# Reshaping a minibinder against an S1 motif domain

The starting design is an 83-residue, four-helix minibinder that lays its first helix across the target's strands and neighboring loops. That target is the S1 motif domain of 4-hydroxy-3-methylbut-2-enyl diphosphate reductase from Fusobacterium nucleatum.

Target sequence: GQIVDCVVTEVLDFGLAVDINTLKGFIHISEVSWKRLDKLSDNYKVGDKIKAVVVSLDEAKRNVKLSIK

Starting binder sequence: SAERERIGRFAAAGFVSSSRRLAREAGLSLREFLQRSAGEAGSEALRLLYEELIARLDSLGSEDAIAEAFFQIYRRIIRRLNQ

This is the structural model for those sequences.
């Protein structure tokens, strides 16, 4: 449930890859917006700073699953 | 590049993991979740990706295998669509 600041590292048709300080994260496309988005690249670019909520953490792999909603 | 490929594989693994979580939260199997997602997809790339993954799902025995298949399908679709 933690809100974190992310930097977009890649924009994909199925979600966003991000960096959170030293951790890597992923935001599933269904968790990016309440609205249905045709292309994420129309709304995001590499380098964008965004806020997201942590929904799960895999400490062994040092990765985070996030939701913008 | 090798860095973009690493990011793409990381993202594919994240997609599969998140889809499993979202399916569980919705009371759906992964197959059912992906089928619903394909019907709701807003882009041709995403729809094709879901459909091809669904077609192969029974032959993939682990989350890692599913993620690898997903990544390879996506790469192929994007290359085709960008021609």
């Amino acid at each position: 449930g933690q809100i974190v600041d992310c930097v977009v590292t890649e924009v994909l048709d199925f979600g966003l890859a991000v960096d959170i300080n030293t951790l890597k994260g992923f935001i599933h496309i269904s968790e990016v917006s309440w609205k249905r988005l045709d292309k994420l690249s129309d709304n995001y670019k590499v380098g964008d700073k965004i806020k997201a909520v942590v929904v799960s953490l895999d400490e062994a792999k040092r990765n985070v699953k996030l939701s913008i909603k | 590049s090798a860095e973009r490929e690493r990011i793409g594989r990381f993202a594919a693994a994240g997609f599969v993991s998140s889809s499993r979580r979202l399916a569980r939260e919705a009371g759906l199997s992964l197959r059912e979740f992906l089928q619903r997602s394909a019907g709701e997809a807003g882009s041709e790339a995403l729809r094709l990706l879901y459909e091809e993954l669904i077609a192969r799902l029974d032959s993939l025995g682990s989350e890692d295998a599913i993620a690898e298949a997903f990544f390879q399908i996506y790469r192929r679709i994007i290359r085709r669509l960008n021609q």

All structures and binding outcomes here are computed, with no affinity measurements behind them.

Along helix 1, the binder's Arg4 and Ile7 meet target Glu10, and its Phe10 lies against target Lys24, Gly25 and Asn63. Binder Phe15 sits on an aromatic patch formed by target Phe14, Phe26 and His28. Helix 2 also reaches that histidine, while helices 3 and 4 gather around target Phe14. Below, residues belong to the binder unless labeled as the target's.

## Step 1: Leu46Tyr

Bearing Leu46Tyr, the binder is predicted to bind less strongly. Leu46, in helix 3, rests against target Phe14. Tyrosine keeps that contact and hydrogen-bonds to the backbone of target Asp13, but Tyr74 loses a hydrogen bond to the same aspartate. The larger ring may disturb its neighbors, despite a new salt bridge from Asp64 to target Lys61. Leucine stays.

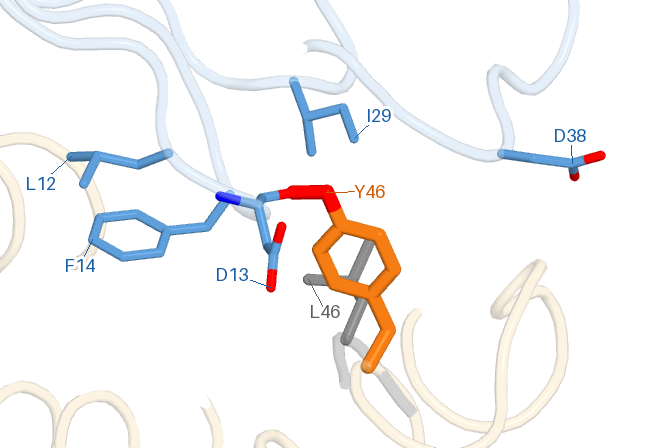
Leu46Tyr beside target Asp13 and Phe14, with the old side chain gray, the new one orange and target residues blue. The close-ups each come from a single predicted structure, whose polar contacts are dashed; a bond that most other predictions lack is treated as absent in the text.

## Step 2: Gly14Met

Once Gly14Met is in place, the modelled binder holds the target far more tightly. Glycine in helix 1 only grazes target Phe26 and Lys65, whereas methionine packs against both and against target Asn63. Its long, flexible, nonpolar side chain probably fills space that glycine leaves empty. This becomes the best design so far.

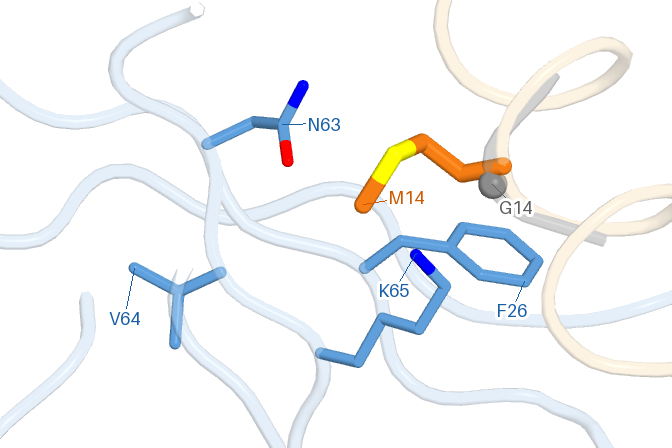
Gly14Met among target Phe26, Asn63, Val64 and Lys65.

## Step 3: Ser17Ala

If Ser17Ala is made, binding is expected to suffer. The serine hydroxyl in helix 1 hydrogen-bonds to target Lys65, which alanine hardly reaches. Ser18 also loses contact with that lysine, and Leu49 with target Phe14. The missing hydrogen bond is the simplest explanation, and serine is retained.

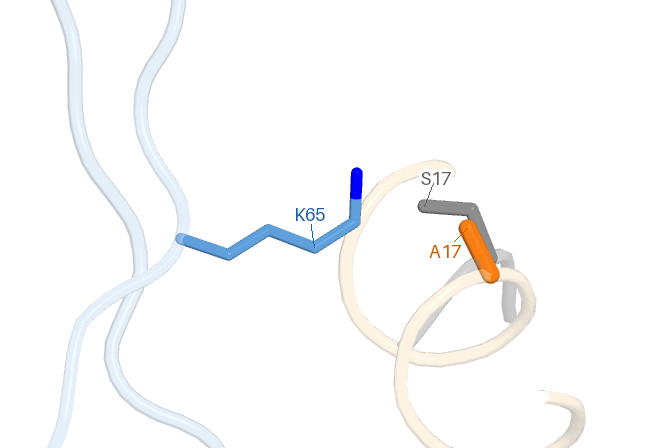
Ser17Ala next to target Lys65.

## Step 4: Ile7Lys + Leu46Ile

Ile7Lys + Leu46Ile appears to impair predicted binding. Lys7, in helix 1, leans on target Glu10 as isoleucine did, but Arg4 loses its salt bridge to that glutamate. Ile46, which branches closer to the backbone than leucine, shifts from target Phe14 to target Asp13. Either mutation could be responsible, and neither is kept.

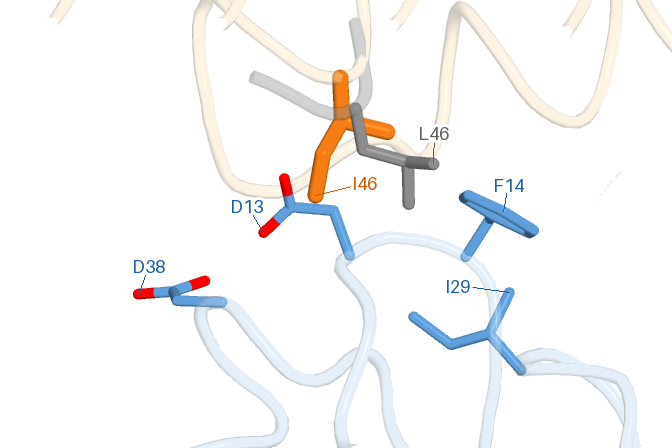
Leu46Ile near target Asp13, Phe14 and Ile29.

## Step 5: Arg21Asp

With Arg21Asp, the binder is computed to bind more strongly. Arg21, in helix 1, pairs with target Glu31 in the starting design, but by now only brushes target Glu31, Val55 and Lys65. Aspartate forms a salt bridge with that lysine. Placing a negative charge there plausibly outweighs the contacts lost elsewhere, including a backbone hydrogen bond between Glu40 and target Arg36. Asp21 joins Met14 in the best design so far.

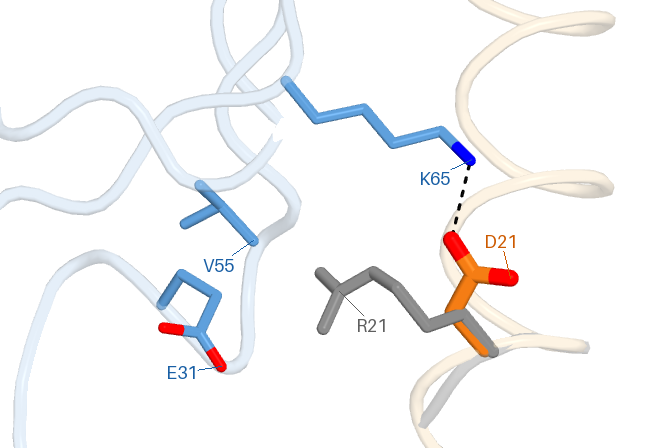
Arg21Asp with target Glu31, Val55 and Lys65.

## Step 6: Glu3Arg + Phe33Tyr

Once Glu3Arg + Phe33Tyr is introduced, the binder is predicted to bind much as before. Position 3, early in helix 1, makes no lasting target contact with either charge. In helix 2, Phe33 rests on target His28, while tyrosine only skims target His28 and Ser30. The pair is set aside.

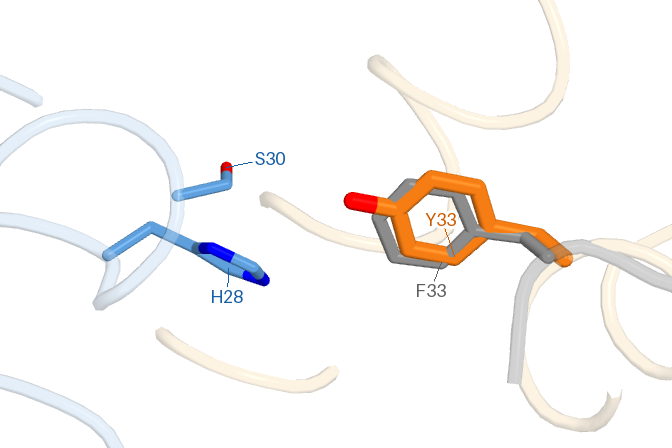
Phe33Tyr beside target His28 and Ser30.

## Step 7: Ser17Trp + Leu22Gln

Making Ser17Trp + Leu22Gln is expected to compromise binding severely. Tryptophan lies against target Asp58 and Lys65 but gives up serine's hydrogen bond. Farther along helix 1, glutamine trades leucine's packing on target His28 for a hydrogen bond to target Ser30, and Phe33 also leaves the histidine. Either site could account for the drop, and both mutations are discarded.

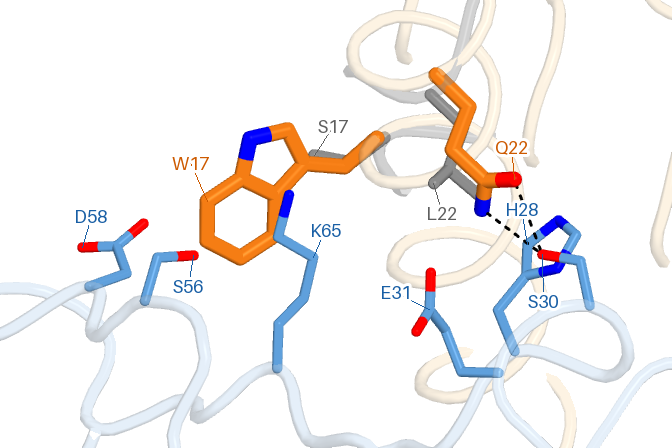
Ser17Trp + Leu22Gln with target His28, Ser30, Asp58 and Lys65.

## Step 8: Ser18Glu + Tyr50Val

Ser18Glu + Tyr50Val appears to have little effect on modelled binding. Glu18, in helix 1, keeps serine's contact with target His28 and adds target Lys65, but sits near the negative charge of target Glu31, so attraction and repulsion may cancel. In helix 3, valine gives up only tyrosine's faint touch on target Ile29. Neither carries forward.

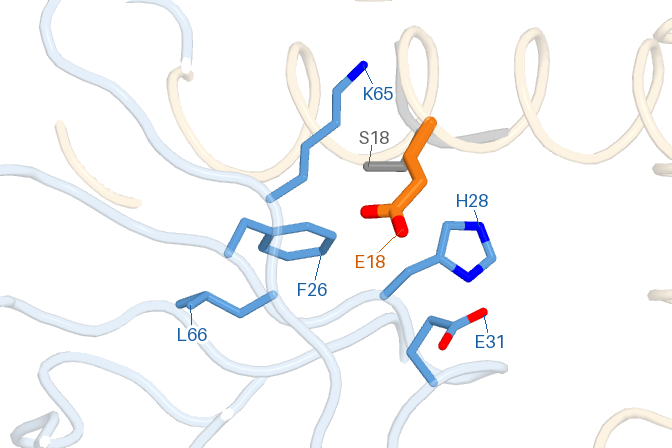
Ser18Glu among target His28, Glu31 and Lys65.

## Step 9: Phe33Tyr

Bearing Phe33Tyr alone, the binder has about the same predicted binding strength. The hydroxyl-bearing ring again makes only glancing contact with target His28 and Ser30, suggesting that close packing from this position is dispensable. Phenylalanine stays.

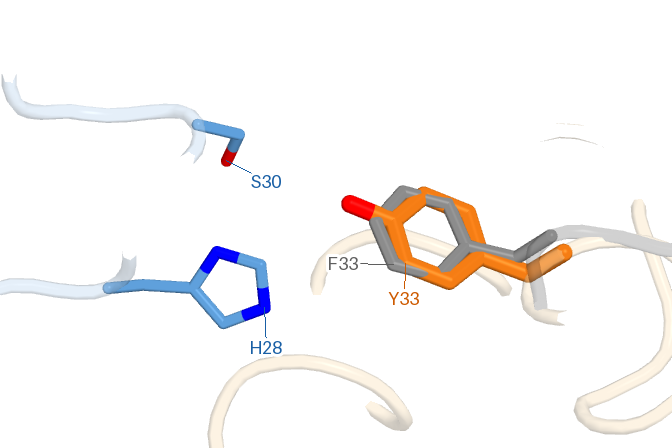
Phe33Tyr with target His28 and Ser30.

## Step 10: Phe10Trp

Once Phe10Trp is made, the modelled binder holds on more loosely. Tryptophan covers target Lys24, Gly25 and Asn63 just as phenylalanine does, and even hydrogen-bonds to the asparagine. Tyr74 loses touch with target Leu12, but the contacts do not clearly explain the decline. Phe10 is retained.

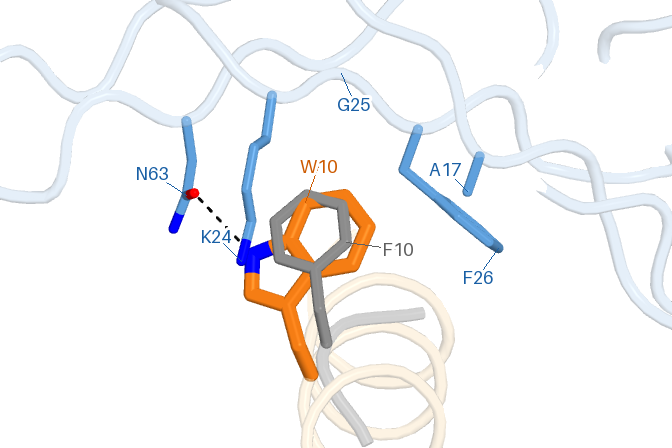
Phe10Trp near target Lys24, Gly25 and Asn63.

## Step 11: Ala12Trp

If Ala12Trp is introduced, predicted binding falls sharply. This helix 1 alanine scarcely reaches target Phe14, while tryptophan packs against it, so the contacts alone do not explain the loss. The bulky ring may crowd the binder's own helices around that phenylalanine. Alanine stays.

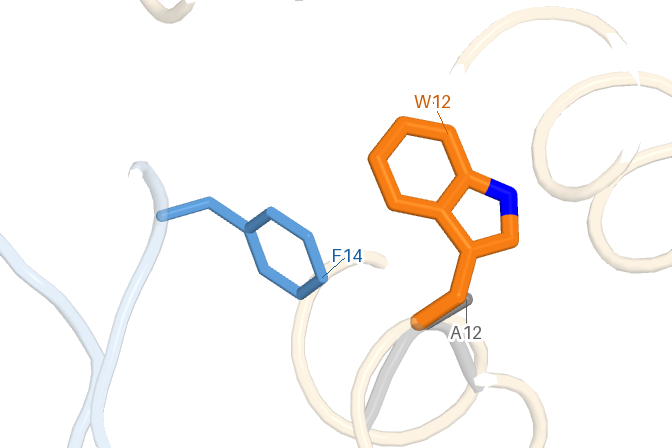
Ala12Trp beside target Phe14.

## Step 12: Glu3Arg

Glu3Arg alone appears to leave computed binding unchanged. Neither side chain engages the target steadily, which probably explains why reversing the charge matters so little. The backbone hydrogen bond between Glu40 and target Arg36 returns without evident benefit, and the mutation is not kept at this step.

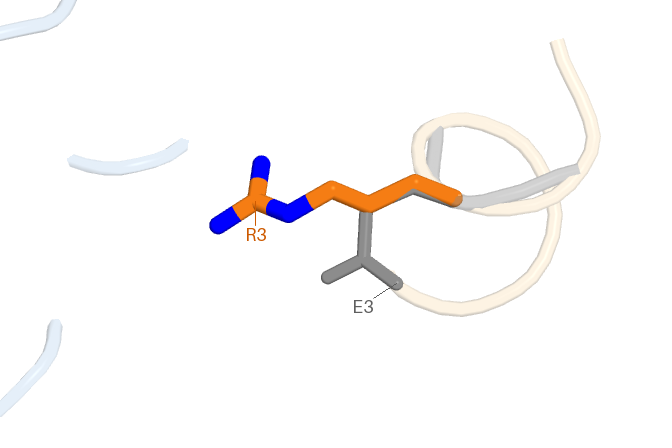
Glu3Arg, with no target residue close enough to draw.

## Step 13: Met14Ile

Carrying Met14Ile, the binder is predicted to bind far less strongly. Isoleucine meets the same target residues, Phe26, Asn63 and Lys65, but Leu46 loses target Ile29 and Leu49 loses target Phe14. The shorter, branched side chain may seat helix 1 differently, with effects that reach helix 3. Matching contacts need not mean a matching fit, and methionine stays.

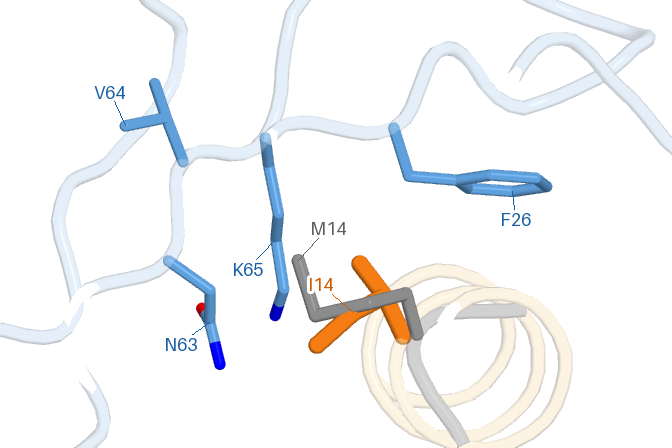
Met14Ile among target Phe26, Asn63, Val64 and Lys65.

## Step 14: Glu3Arg + Phe70Val

Once Glu3Arg + Phe70Val is in place, the binder is computed to bind more tightly. Arg3 now just grazes target Thr9 and Asp19. In helix 4, the smaller valine preserves phenylalanine's contact with target Phe14, while target Asp13 gains a hydrogen bond from Ser43 and packing from Leu46.

Less bulk may let the binder settle around this target loop. Glu3Arg alone is neutral, which points toward Phe70Val, though a joint effect remains possible. Both enter the best design so far.

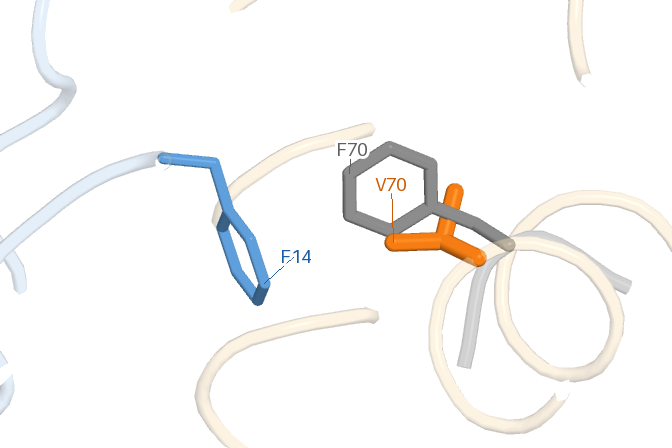
Phe70Val next to target Phe14.

## Step 15: Asp21Tyr

If Asp21Tyr is made, binding is expected to stay about the same. The salt bridge to target Lys65 gives way to ring packing against target Val55 and Lys65, and nearby Ser18 and Leu22 pick up contacts. Packing seems able to stand in for charge pairing here. Asp21 remains.

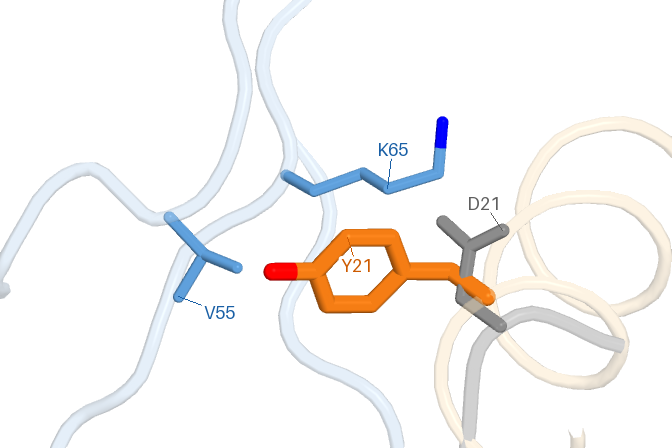
Asp21Tyr beside target Val55 and Lys65.

## Step 16: Phe33Tyr + Ala38Met

Phe33Tyr + Ala38Met appears to make little difference to predicted binding. Tyr33 again eases away from target His28, and position 38, also in helix 2, has no persistent target contact as either alanine or methionine. Neither mutation is carried forward.

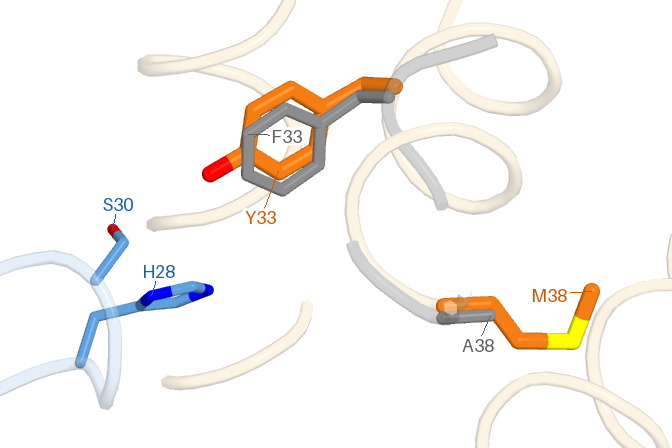
Phe33Tyr + Ala38Met with target His28 and Ser30.

## Step 17: Phe15Val + Ala45Leu

Bearing Phe15Val + Ala45Leu, the binder is modelled as binding less strongly. Valine still touches target Phe14 and Phe26 but falls short of target His28, which also loses its hydrogen bond from Ser19. In helix 3, Leu45 contacts target Asp13 as alanine does, while Ser43 and Leu46 let go of it. Losing the aromatic ring is a plausible cause, but the two mutations are not separated. Both are dropped.

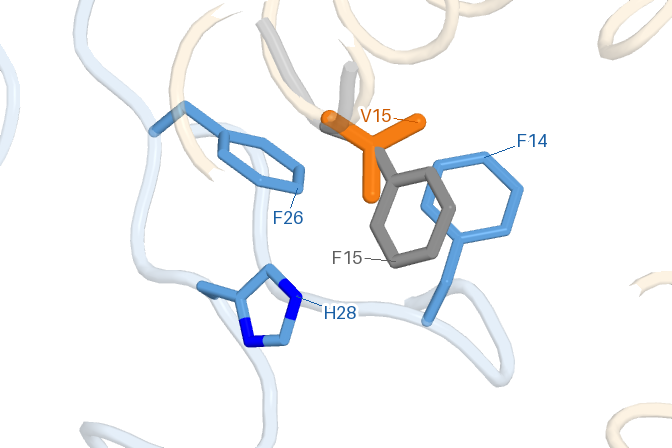
Phe15Val beside target Phe14, Phe26 and His28.

## Step 18: Phe15Lys + Leu46Gln

Once Phe15Lys + Leu46Gln is introduced, predicted binding is far weaker. Beforehand, Phe15 covers the aromatic patch and Leu46 touches target Asp13, Phe14 and Ile29. The variant cannot be placed reliably on the target, so its contacts are unknown. Charged and polar side chains probably suit these largely nonpolar sites poorly, though neither mutation can be singled out. The pair is rejected.

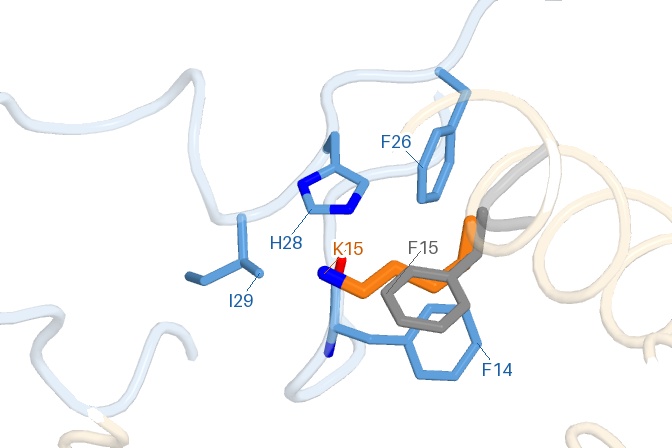
Phe15Lys, laid onto the earlier design's pose, with target Phe14, Phe26, His28 and Ile29.

## The final design

The best design overall carries Glu3Arg + Gly14Met + Arg21Asp + Phe70Val. It is predicted to bind far better than the start, and its interface is modelled with confidence.

Final binder sequence: SARRERIGRFAAAMFVSSSRDLAREAGLSLREFLQRSAGEAGSEALRLLYEELIARLDSLGSEDAIAEAVFQIYRRIIRRLNQ

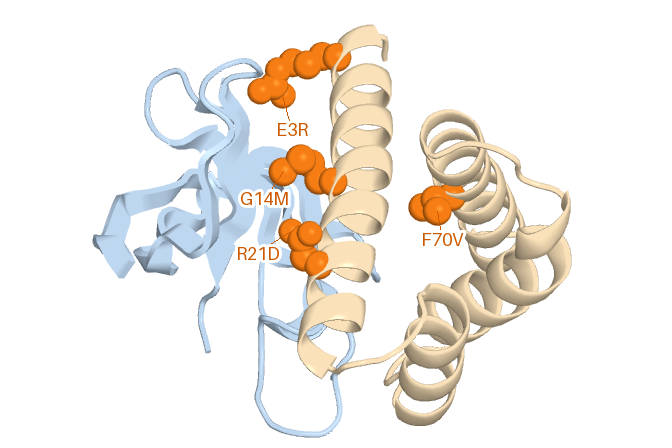
The whole final complex, with the target pale blue, the binder pale orange and side chains that differ from the start as orange spheres.

## What this target wants from a binder

The predictions favor a well-fitted nonpolar face on helix 1: flexible methionine at position 14 against target Phe26, Asn63 and Lys65, with phenylalanine at position 10. Phe15 also looks important on the aromatic patch, although that evidence comes from paired mutations.

Around target Lys65, they favor a small hydrogen-bonding serine at position 17 and a side chain at position 21 that engages the lysine, either aspartate by charge or tyrosine by packing. Around target Asp13 and Phe14, the preferred arrangement has leucine at position 46, hydrogen bonds from Ser43 and Tyr74, and a compact valine at position 70, tested only alongside Arg3.

The changes to avoid, by these predictions, are tryptophan at position 10 or 12, glycine or isoleucine at 14, loss of the hydroxyl at 17, tyrosine at 46, and polar replacements at 15 and 46 together. Extra bulk appears to pay only where there is room for it and the shape fits.